Ranked variants of an antibody Fv designed against a cyanobacterial RNA-binding protein

The target was an RNA-binding protein from Cyanophyceae: MISPQTVATPNYRELAVFLIQPLLDTPEKLVISSETTLGGRKVRLRVAFAPTDKGRVFGRGGRTINAIRTVLECAARAANQDVNLEVYE

The starting design was an antibody Fv: VH: QVQLVQSGAEVKKPGASVKVSCKASGYNITDLGLNWMRQAPGQGLEWMGWIFGLLSITTYADKFQGRVTFTLDTSISTAYMELSRLRSDDTAVYYCARNLLENGYNSFALGIWGQGTLVTVSS VL: DVVMTQSPLSLPVTLGQPASISCRSSQSVLEGMGKNRLHWYLQKPGQSPQLLIYLASNRASGVPDRFSGSGSGTDFTLKISRVEAEDVGVYYCMQSNRLPETFGQGTKLEIK

Predicted complex (target, then binder):
Amino acid sequence: MISPQTVATPNYRELAVFLIQPLLDTPEKLVISSETTLGGRKVRLRVAFAPTDKGRVFGRGGRTINAIRTVLECAARAANQDVNLEVYE
Amino acid sequence: QVQLVQSGAEVKKPGASVKVSCKASGYNITDLGLNWMRQAPGQGLEWMGWIFGLLSITTYADKFQGRVTFTLDTSISTAYMELSRLRSDDTAVYYCARNLLENGYNSFALGIWGQGTLVTVSS
Amino acid sequence: DVVMTQSPLSLPVTLGQPASISCRSSQSVLEGMGKNRLHWYLQKPGQSPQLLIYLASNRASGVPDRFSGSGSGTDFTLKISRVEAEDVGVYYCMQSNRLPETFGQGTKLEIK
Repeated sequence: MISPQTVATPNYRELAVFLIQPLLDTPEKLVISSETTLGGRKVRLRVAFAPTDKGRVFGRGGRTINAIRTVLECAARAANQDVNLEVYE
Repeated sequence: QVQLVQSGAEVKKPGASVKVSCKASGYNITDLGLNWMRQAPGQGLEWMGWIFGLLSITTYADKFQGRVTFTLDTSISTAYMELSRLRSDDTAVYYCARNLLENGYNSFALGIWGQGTLVTVSS
Repeated sequence: DVVMTQSPLSLPVTLGQPASISCRSSQSVLEGMGKNRLHWYLQKPGQSPQLLIYLASNRASGVPDRFSGSGSGTDFTLKISRVEAEDVGVYYCMQSNRLPETFGQGTKLEIK
């Protein structure tokens, strides 16, 4: 039984894993952390992966990482939240 | 050059459905979100929803939920909007529009628009 | 829904004079990275809308520098420094910060 006040917040970390993990040659190096502030309104995702996977995650001209951000941002707009995805080397 | 070319005008009776096409050229239709809007005669613009083809994700405005469906046929670079159970107040020009191509951030601005498709619903 | 309110709704302007259009939102369109998800479009007579300004102040490709946008949060302004005949049409503001995306009522700019 799930309380309404804890429902409807997308699991952005799990969504990011779902989107990123299939792109990686070294998925065991994938680390995603989530920080939530402002009473749950602002979500920061920090993503790290093997340096050799950078090209696959970013895609030509950043096309793939931009698509990933688009999906996360749309989910956040639907939930009245803001999400930001940052990639660390 | 990027273009969105829509299907021609349609006349429908109440209770019918209409399917408007939007053919993309100059980019891969799955790479950016595609939005649908409408504009009733002499009135302003209304957002109907959005499709992102890479993951087949759709979002519909609540007003249209249950009556509208967005689909893509990537083999012919064409998006479709189907609106069912038409009423006279569905008479409008329907537009498709691609989100703006940006670097590193998505504003969801509407960068490229189709020419519009008039749908008239009358007895 | 976020309500977008434009003023004026009708804007007669003499050629070569400045014009200014206001857009107010019922909720802030400033998102968590400091960007205002507020955009301006021009619909010229008989045409589909075209993007003029995105993120409150960035001109879209090909838009003349006589167009500028400003504002933050809930209050936004589109300015045309010197109106030309080709600027005639209906101007719409739009927010993309919350779903559903919503437009203002439009401001009809005319040459008097």

The site combined a helical face of the target, including Thr70, Val71, Glu73, Cys74, Arg77 and Ala78, with a neighbouring strand carrying Asp82 and Asn84. VH covered much of the helix, while VL reached from Arg77 to the strand. Binder residues are labelled VH or VL and numbered sequentially along each chain; unlabelled residues belong to the target. All structures and binding effects described here were computed, and none was measured.

The first candidate combined VH L55F with VL S96Q. VH Leu55 had rested against Leu19 and Val71, and the backbone of VL Ser96 had hydrogen-bonded to Arg77. Predicted binding was greatly reduced relative to the starting design, which remained the running best. The complex could not be modelled reliably, so crowding by the larger side chains was only a possibility.

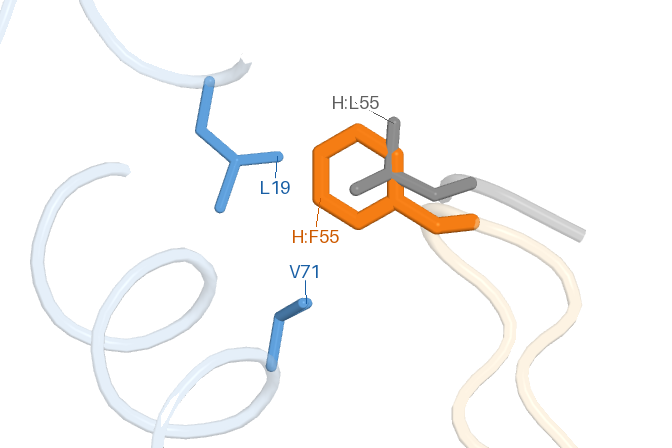
VH L55F beside Leu19 and Val71, with the old side chain in gray, the new one in orange and target residues in blue. Here and below, any dashes link polar atoms that lie close in one sampled model; only those that persist from model to model count as bonds in the text.

The second candidate carried VH F108E, at a ring lying against Glu73 and Arg77, and VL S96T, at the serine bonded to Arg77. The pair was predicted to be strongly deleterious. No dependable structure emerged, but exchanging an aromatic surface for a negative charge near Glu73 may have been costly.

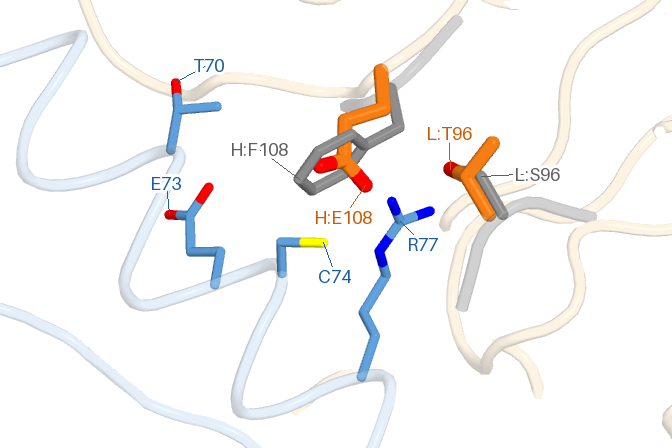
VH F108E and VL S96T with Thr70, Glu73, Cys74 and Arg77.

Next came VL R37H and VL E101D. VL Arg37 had only grazed Glu73 and Arg77, whereas VL Glu101 had formed a salt bridge with Arg77. Together the mutations were predicted to weaken binding severely. The Fv's placement became uncertain, and the loss could not be assigned to either one.

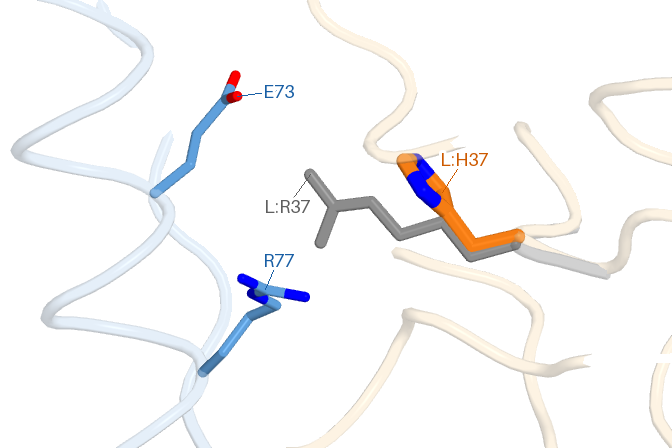
VL R37H near Glu73 and Arg77.

VL M33Y and VL S96W put aromatic rings in place of the methionine touching Asn84 and the serine bonded to Arg77. Predicted binding was reduced, and no trustworthy contacts could be read. Every candidate that enlarged VL Ser96 had lost ground, suggesting limited room there, although each carried a second mutation.

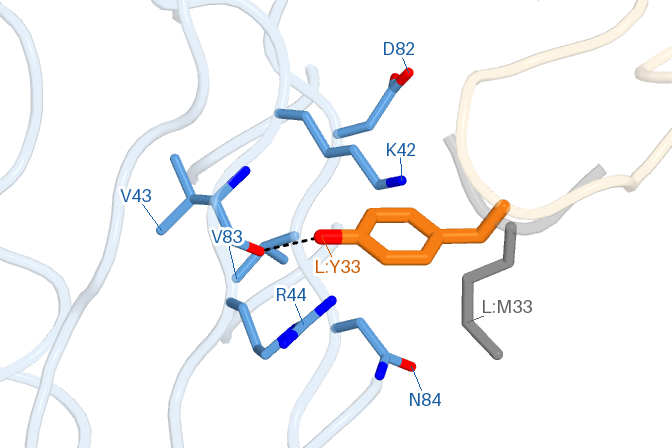
VL M33Y with Lys42, Arg44, Asp82 and Asn84.

The fifth candidate paired VH F52I with VL R98Y. VH Phe52 had covered Ala67 and Val71, and VL Arg98 had touched and hydrogen-bonded to Asn80. This combination was predicted to be deleterious. Its binding geometry was unresolved, though a branched isoleucine might cover the helix less well than a flat ring.

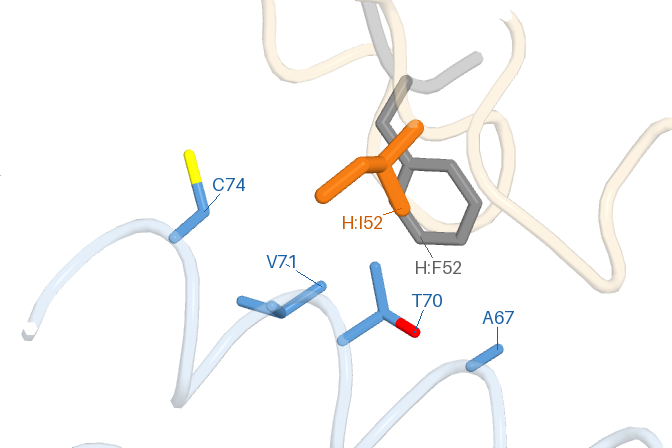
VH F52I with Ala67, Thr70, Val71 and Cys74.

VH E102L altered a glutamate in marginal contact with Asn66, and the accompanying VL G32R altered a glycine whose backbone bonded to Asp82. These mutations were predicted to weaken binding. No reliable arrangement was found; a long arginine may have been hard to accommodate so close to the target strand.

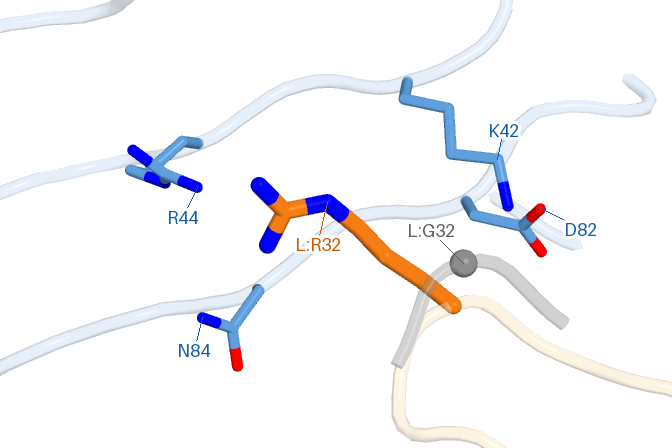
VL G32R with Lys42, Arg44, Asp82 and Asn84.

In the seventh candidate, VH F52Q replaced the ring over Ala67 and Val71, and VL E31K reversed a negative charge lying near the similarly charged Asp82. Predicted binding fell sharply, leaving no credible model of the complex. Any electrostatic relief may have been outweighed by placing a polar amide on a hydrophobic patch.

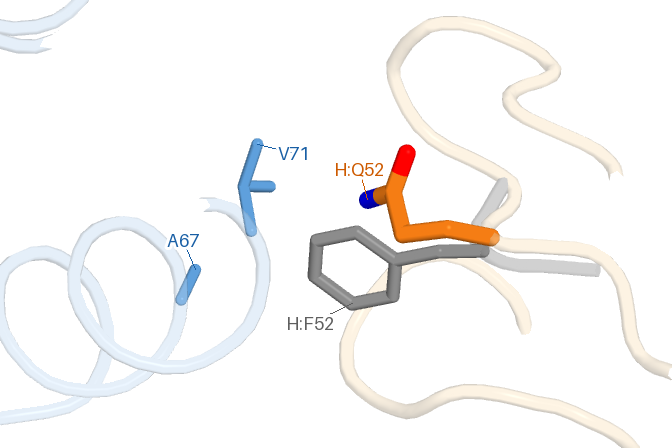
VH F52Q beside Ala67 and Val71.

VH N99D and VL M33F were then made, still on the starting design. VH Asn99 had no persistent target contact, and VL Met33 had touched Asn84. Predicted binding was greatly improved, and this candidate became the running best. VL Phe33 spread across Lys42, Arg44, Asp82, Val83 and Asn84, while VH Asp99 still lacked a steady partner on the target. The Fv also shifted: VH Trp50 moved from Thr70 to Arg77, VH Phe52 moved from Ala67 to Cys74, VH Leu55 gained Ala75, and VH Asp31 lost its salt bridge with Arg63. The new ring's broad coverage of the strands was a plausible cause, although an indirect contribution from VH Asp99 could not be excluded.

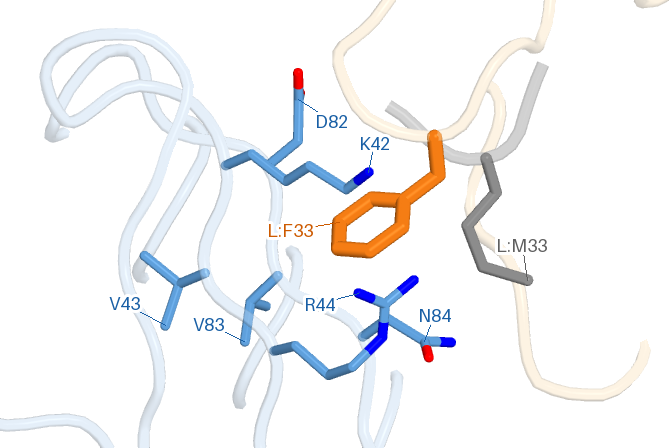
VL M33F with Lys42, Arg44, Asp82, Val83 and Asn84.

On that background, VL F33Y added a hydroxyl to the ring covering the strands. VL R37S removed an arginine that now formed a salt bridge with Asp82 while lying near the positive Arg41 and Arg77. The candidate was predicted to be strongly deleterious and was dropped. With its structure in doubt, a poorly accommodated hydroxyl and the loss of the arginine both remained possible causes.

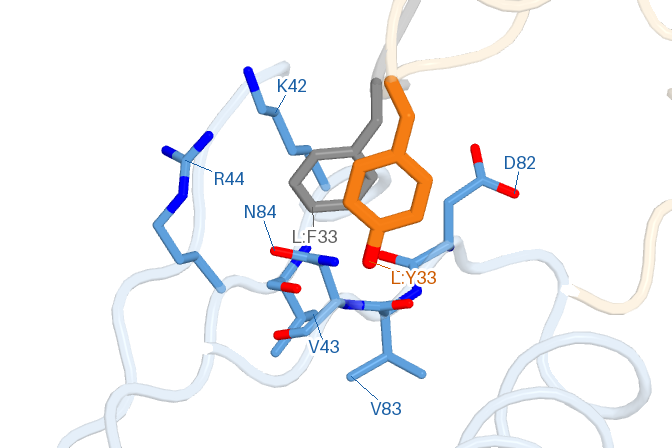
VL F33Y with Lys42, Arg44, Asp82, Val83 and Asn84.

The tenth candidate introduced VH T59V and VH Y105R. VH Thr59 had made no lasting target contact, and VH Tyr105 had only brushed Glu73. The pair was predicted to strengthen binding and was carried forward. VH Val59 met Ala78 and VH Arg105 formed a salt bridge with Glu73, so either nonpolar packing or charge pairing could have helped. Elsewhere, VH Phe108 gained contact with Glu73, VL Glu31 settled against Asp82, and the backbone of VL Gly32 bonded to Lys42. VL Arg37 lost both its bridge to Asp82 and its proximity to Arg41 and Arg77.

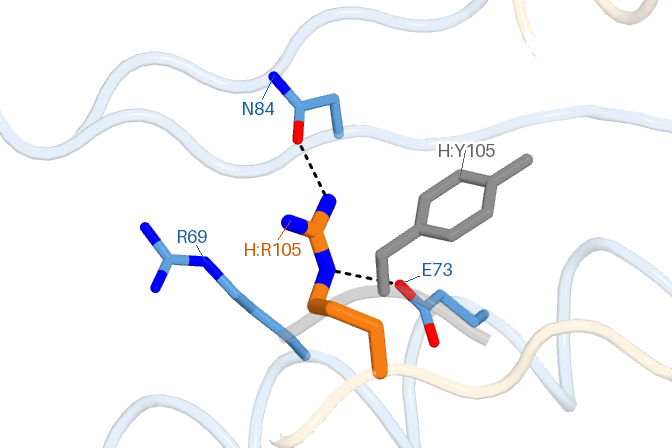
VH Y105R with Arg69, Glu73 and Asn84.

VH R105S and VH F108R then replaced the arginine paired with Glu73 and the ring covering Glu73, Cys74 and Arg77. Predicted binding was far weaker than for the running best. VH Ser105 made no stable target contact, and VH Arg108 lay against Arg77, bringing two positive charges together. That repulsion and the lost salt bridge probably outweighed a new bridge from VL Arg37 to Glu73.

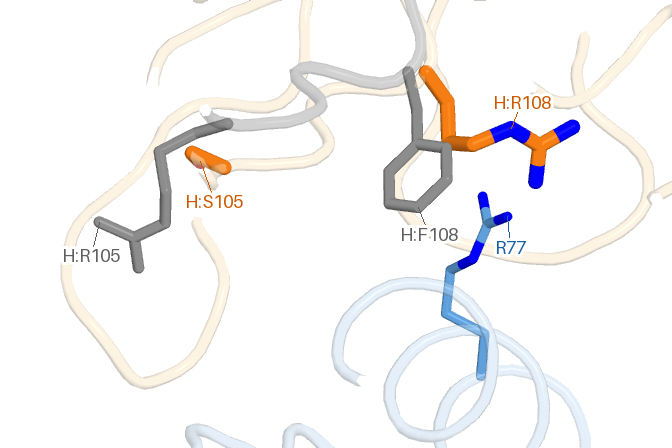
VH F108R and VH R105S with Arg77.

The twelfth candidate joined VH L54N, at a leucine touching Val71, with VL G32A, at the glycine whose backbone bonded to Lys42 and Asp82. It was predicted to be neutral and was not retained. VH Asn54 scarcely reached Val71, while VL Ala32 touched Lys42 and Asp82 but kept only the bond to Asp82. Small packing gains and losses may have cancelled.

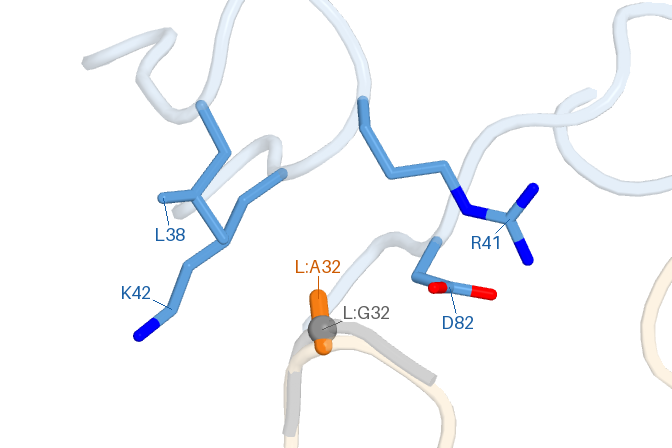
VL G32A with Leu38, Arg41, Lys42 and Asp82.

VH N106V was next combined with VL E101D. The backbone of VH Asn106 had bonded to Glu73, and VL Glu101 had lain against Arg77 in a salt bridge. The mutations were predicted to be beneficial, giving a new running best. VH Val106 packed against Glu73, and the shorter VL Asp101 preserved the bridge. In addition, VH Asn35 gained a hydrogen bond to Arg77 and VL Leu99 contacted Ala78, suggesting a closer fit around this end of the helix. VL E101D had fared very poorly alongside VL R37H, so that earlier result probably depended on its partner mutation or its background.

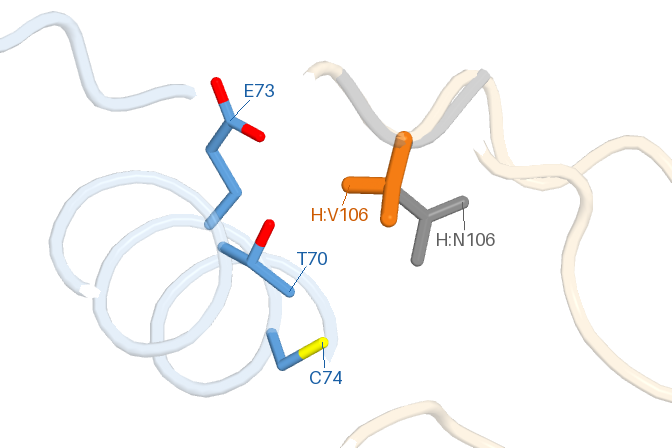
VH N106V with Thr70, Glu73 and Cys74.

VL E31Y and VL R98N each removed a charge close to one of the same sign, since VL Glu31 had touched Asp82 and VL Arg98 had sat near Arg41. Predicted binding was essentially unchanged, and the running best stood. VL Tyr31 lay against Asp82 and bonded to the backbone of Val83, while VL Asn98 hydrogen-bonded to Arg41. These apparently favourable contacts did not explain the lack of improvement.

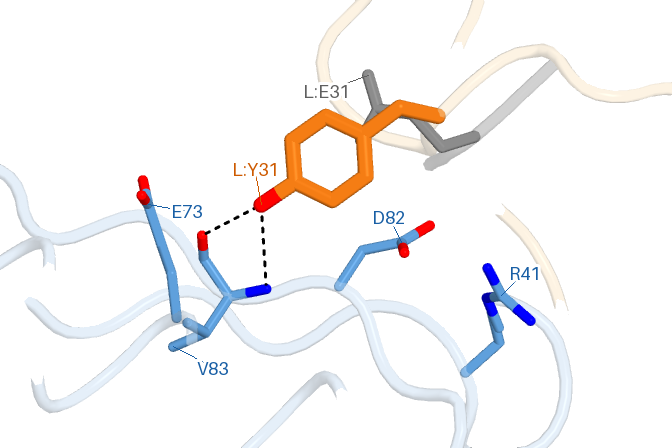
VL E31Y with Arg41, Glu73, Asp82 and Val83.

The fifteenth candidate carried VH N35D and VH L55F. VH Asn35 had hydrogen-bonded to Arg77, and VH Leu55 had nestled among Leu15, Val71 and Ala75. A large reduction in binding was predicted. VH Asp35 had no steady target contact despite a charge complementary to Arg77, and VH Phe55 lay against Leu19, Ala67 and Val71. The Fv shifted, recovering its starting contacts with Arg63, Ala67 and Thr70 while losing those of VH Trp50 with Arg77, VH Phe52 with Cys74 and VH Ile57 with Ala78. The larger ring may have displaced it, consistent with the first candidate, although VH L55F was never tested alone.

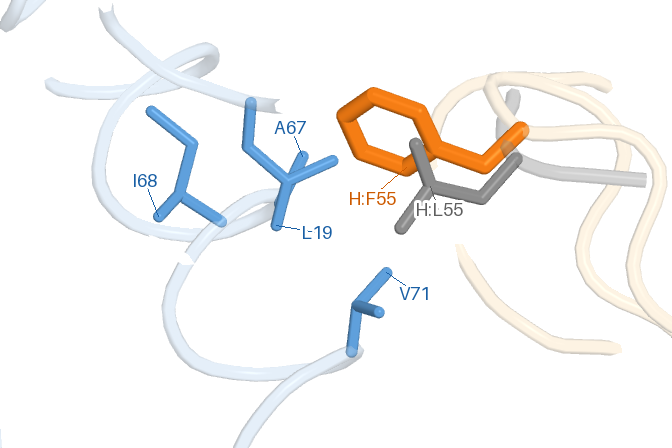
VH L55F with Leu19, Ala67, Ile68 and Val71.

The best design overall was the thirteenth candidate, whose predicted binding was greatly improved over the start and whose interface was modelled with confidence. It carried VH T59V, N99D, Y105R and N106V, together with VL M33F and E101D: VH: QVQLVQSGAEVKKPGASVKVSCKASGYNITDLGLNWMRQAPGQGLEWMGWIFGLLSITVYADKFQGRVTFTLDTSISTAYMELSRLRSDDTAVYYCARDLLENGRVSFALGIWGQGTLVTVSS VL: DVVMTQSPLSLPVTLGQPASISCRSSQSVLEGFGKNRLHWYLQKPGQSPQLLIYLASNRASGVPDRFSGSGSGTDFTLKISRVEAEDVGVYYCMQSNRLPDTFGQGTKLEIK

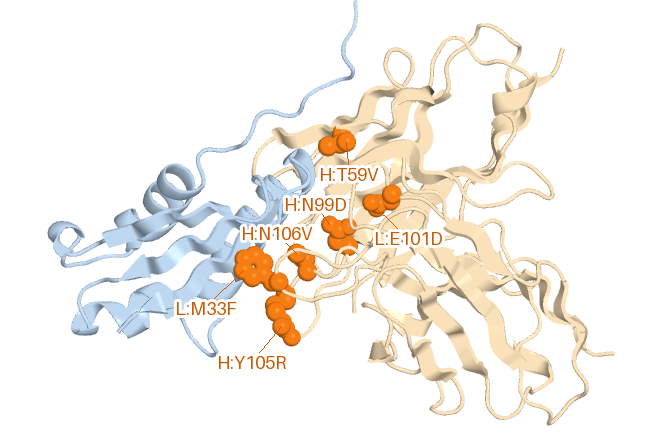
The final complex, with the target in pale blue, the binder in pale orange and side chains that differ from the start as orange spheres.

Because mutations came in pairs, preferences at single positions remained inferences. On the helix, the predictions favoured a largely nonpolar surface: aromatic VH Trp50, VH Phe52 and VH Phe108 around Cys74, and aliphatic side chains at VH Leu55 near Val71, VH Val106 near Glu73, and VH Ile57, VH Val59 and VL Leu99 around Ala78. Arg77 was best served by an acid and a neutral hydrogen-bond partner, VL Asp101 and VH Asn35. VH Arg105 also appeared favourable, although its bridge to Glu73 was not among the final design's contacts. On the strands, the predictions favoured an unsubstituted ring at VL Phe33 beside a small residue, VL Gly32 or alanine, whose backbone could bond to Asp82. They disfavoured candidates that enlarged VL Ser96 or VH Leu55, removed the ring of VH Phe52, put a charge in place of VH Phe108, or carried tyrosine at VL position 33.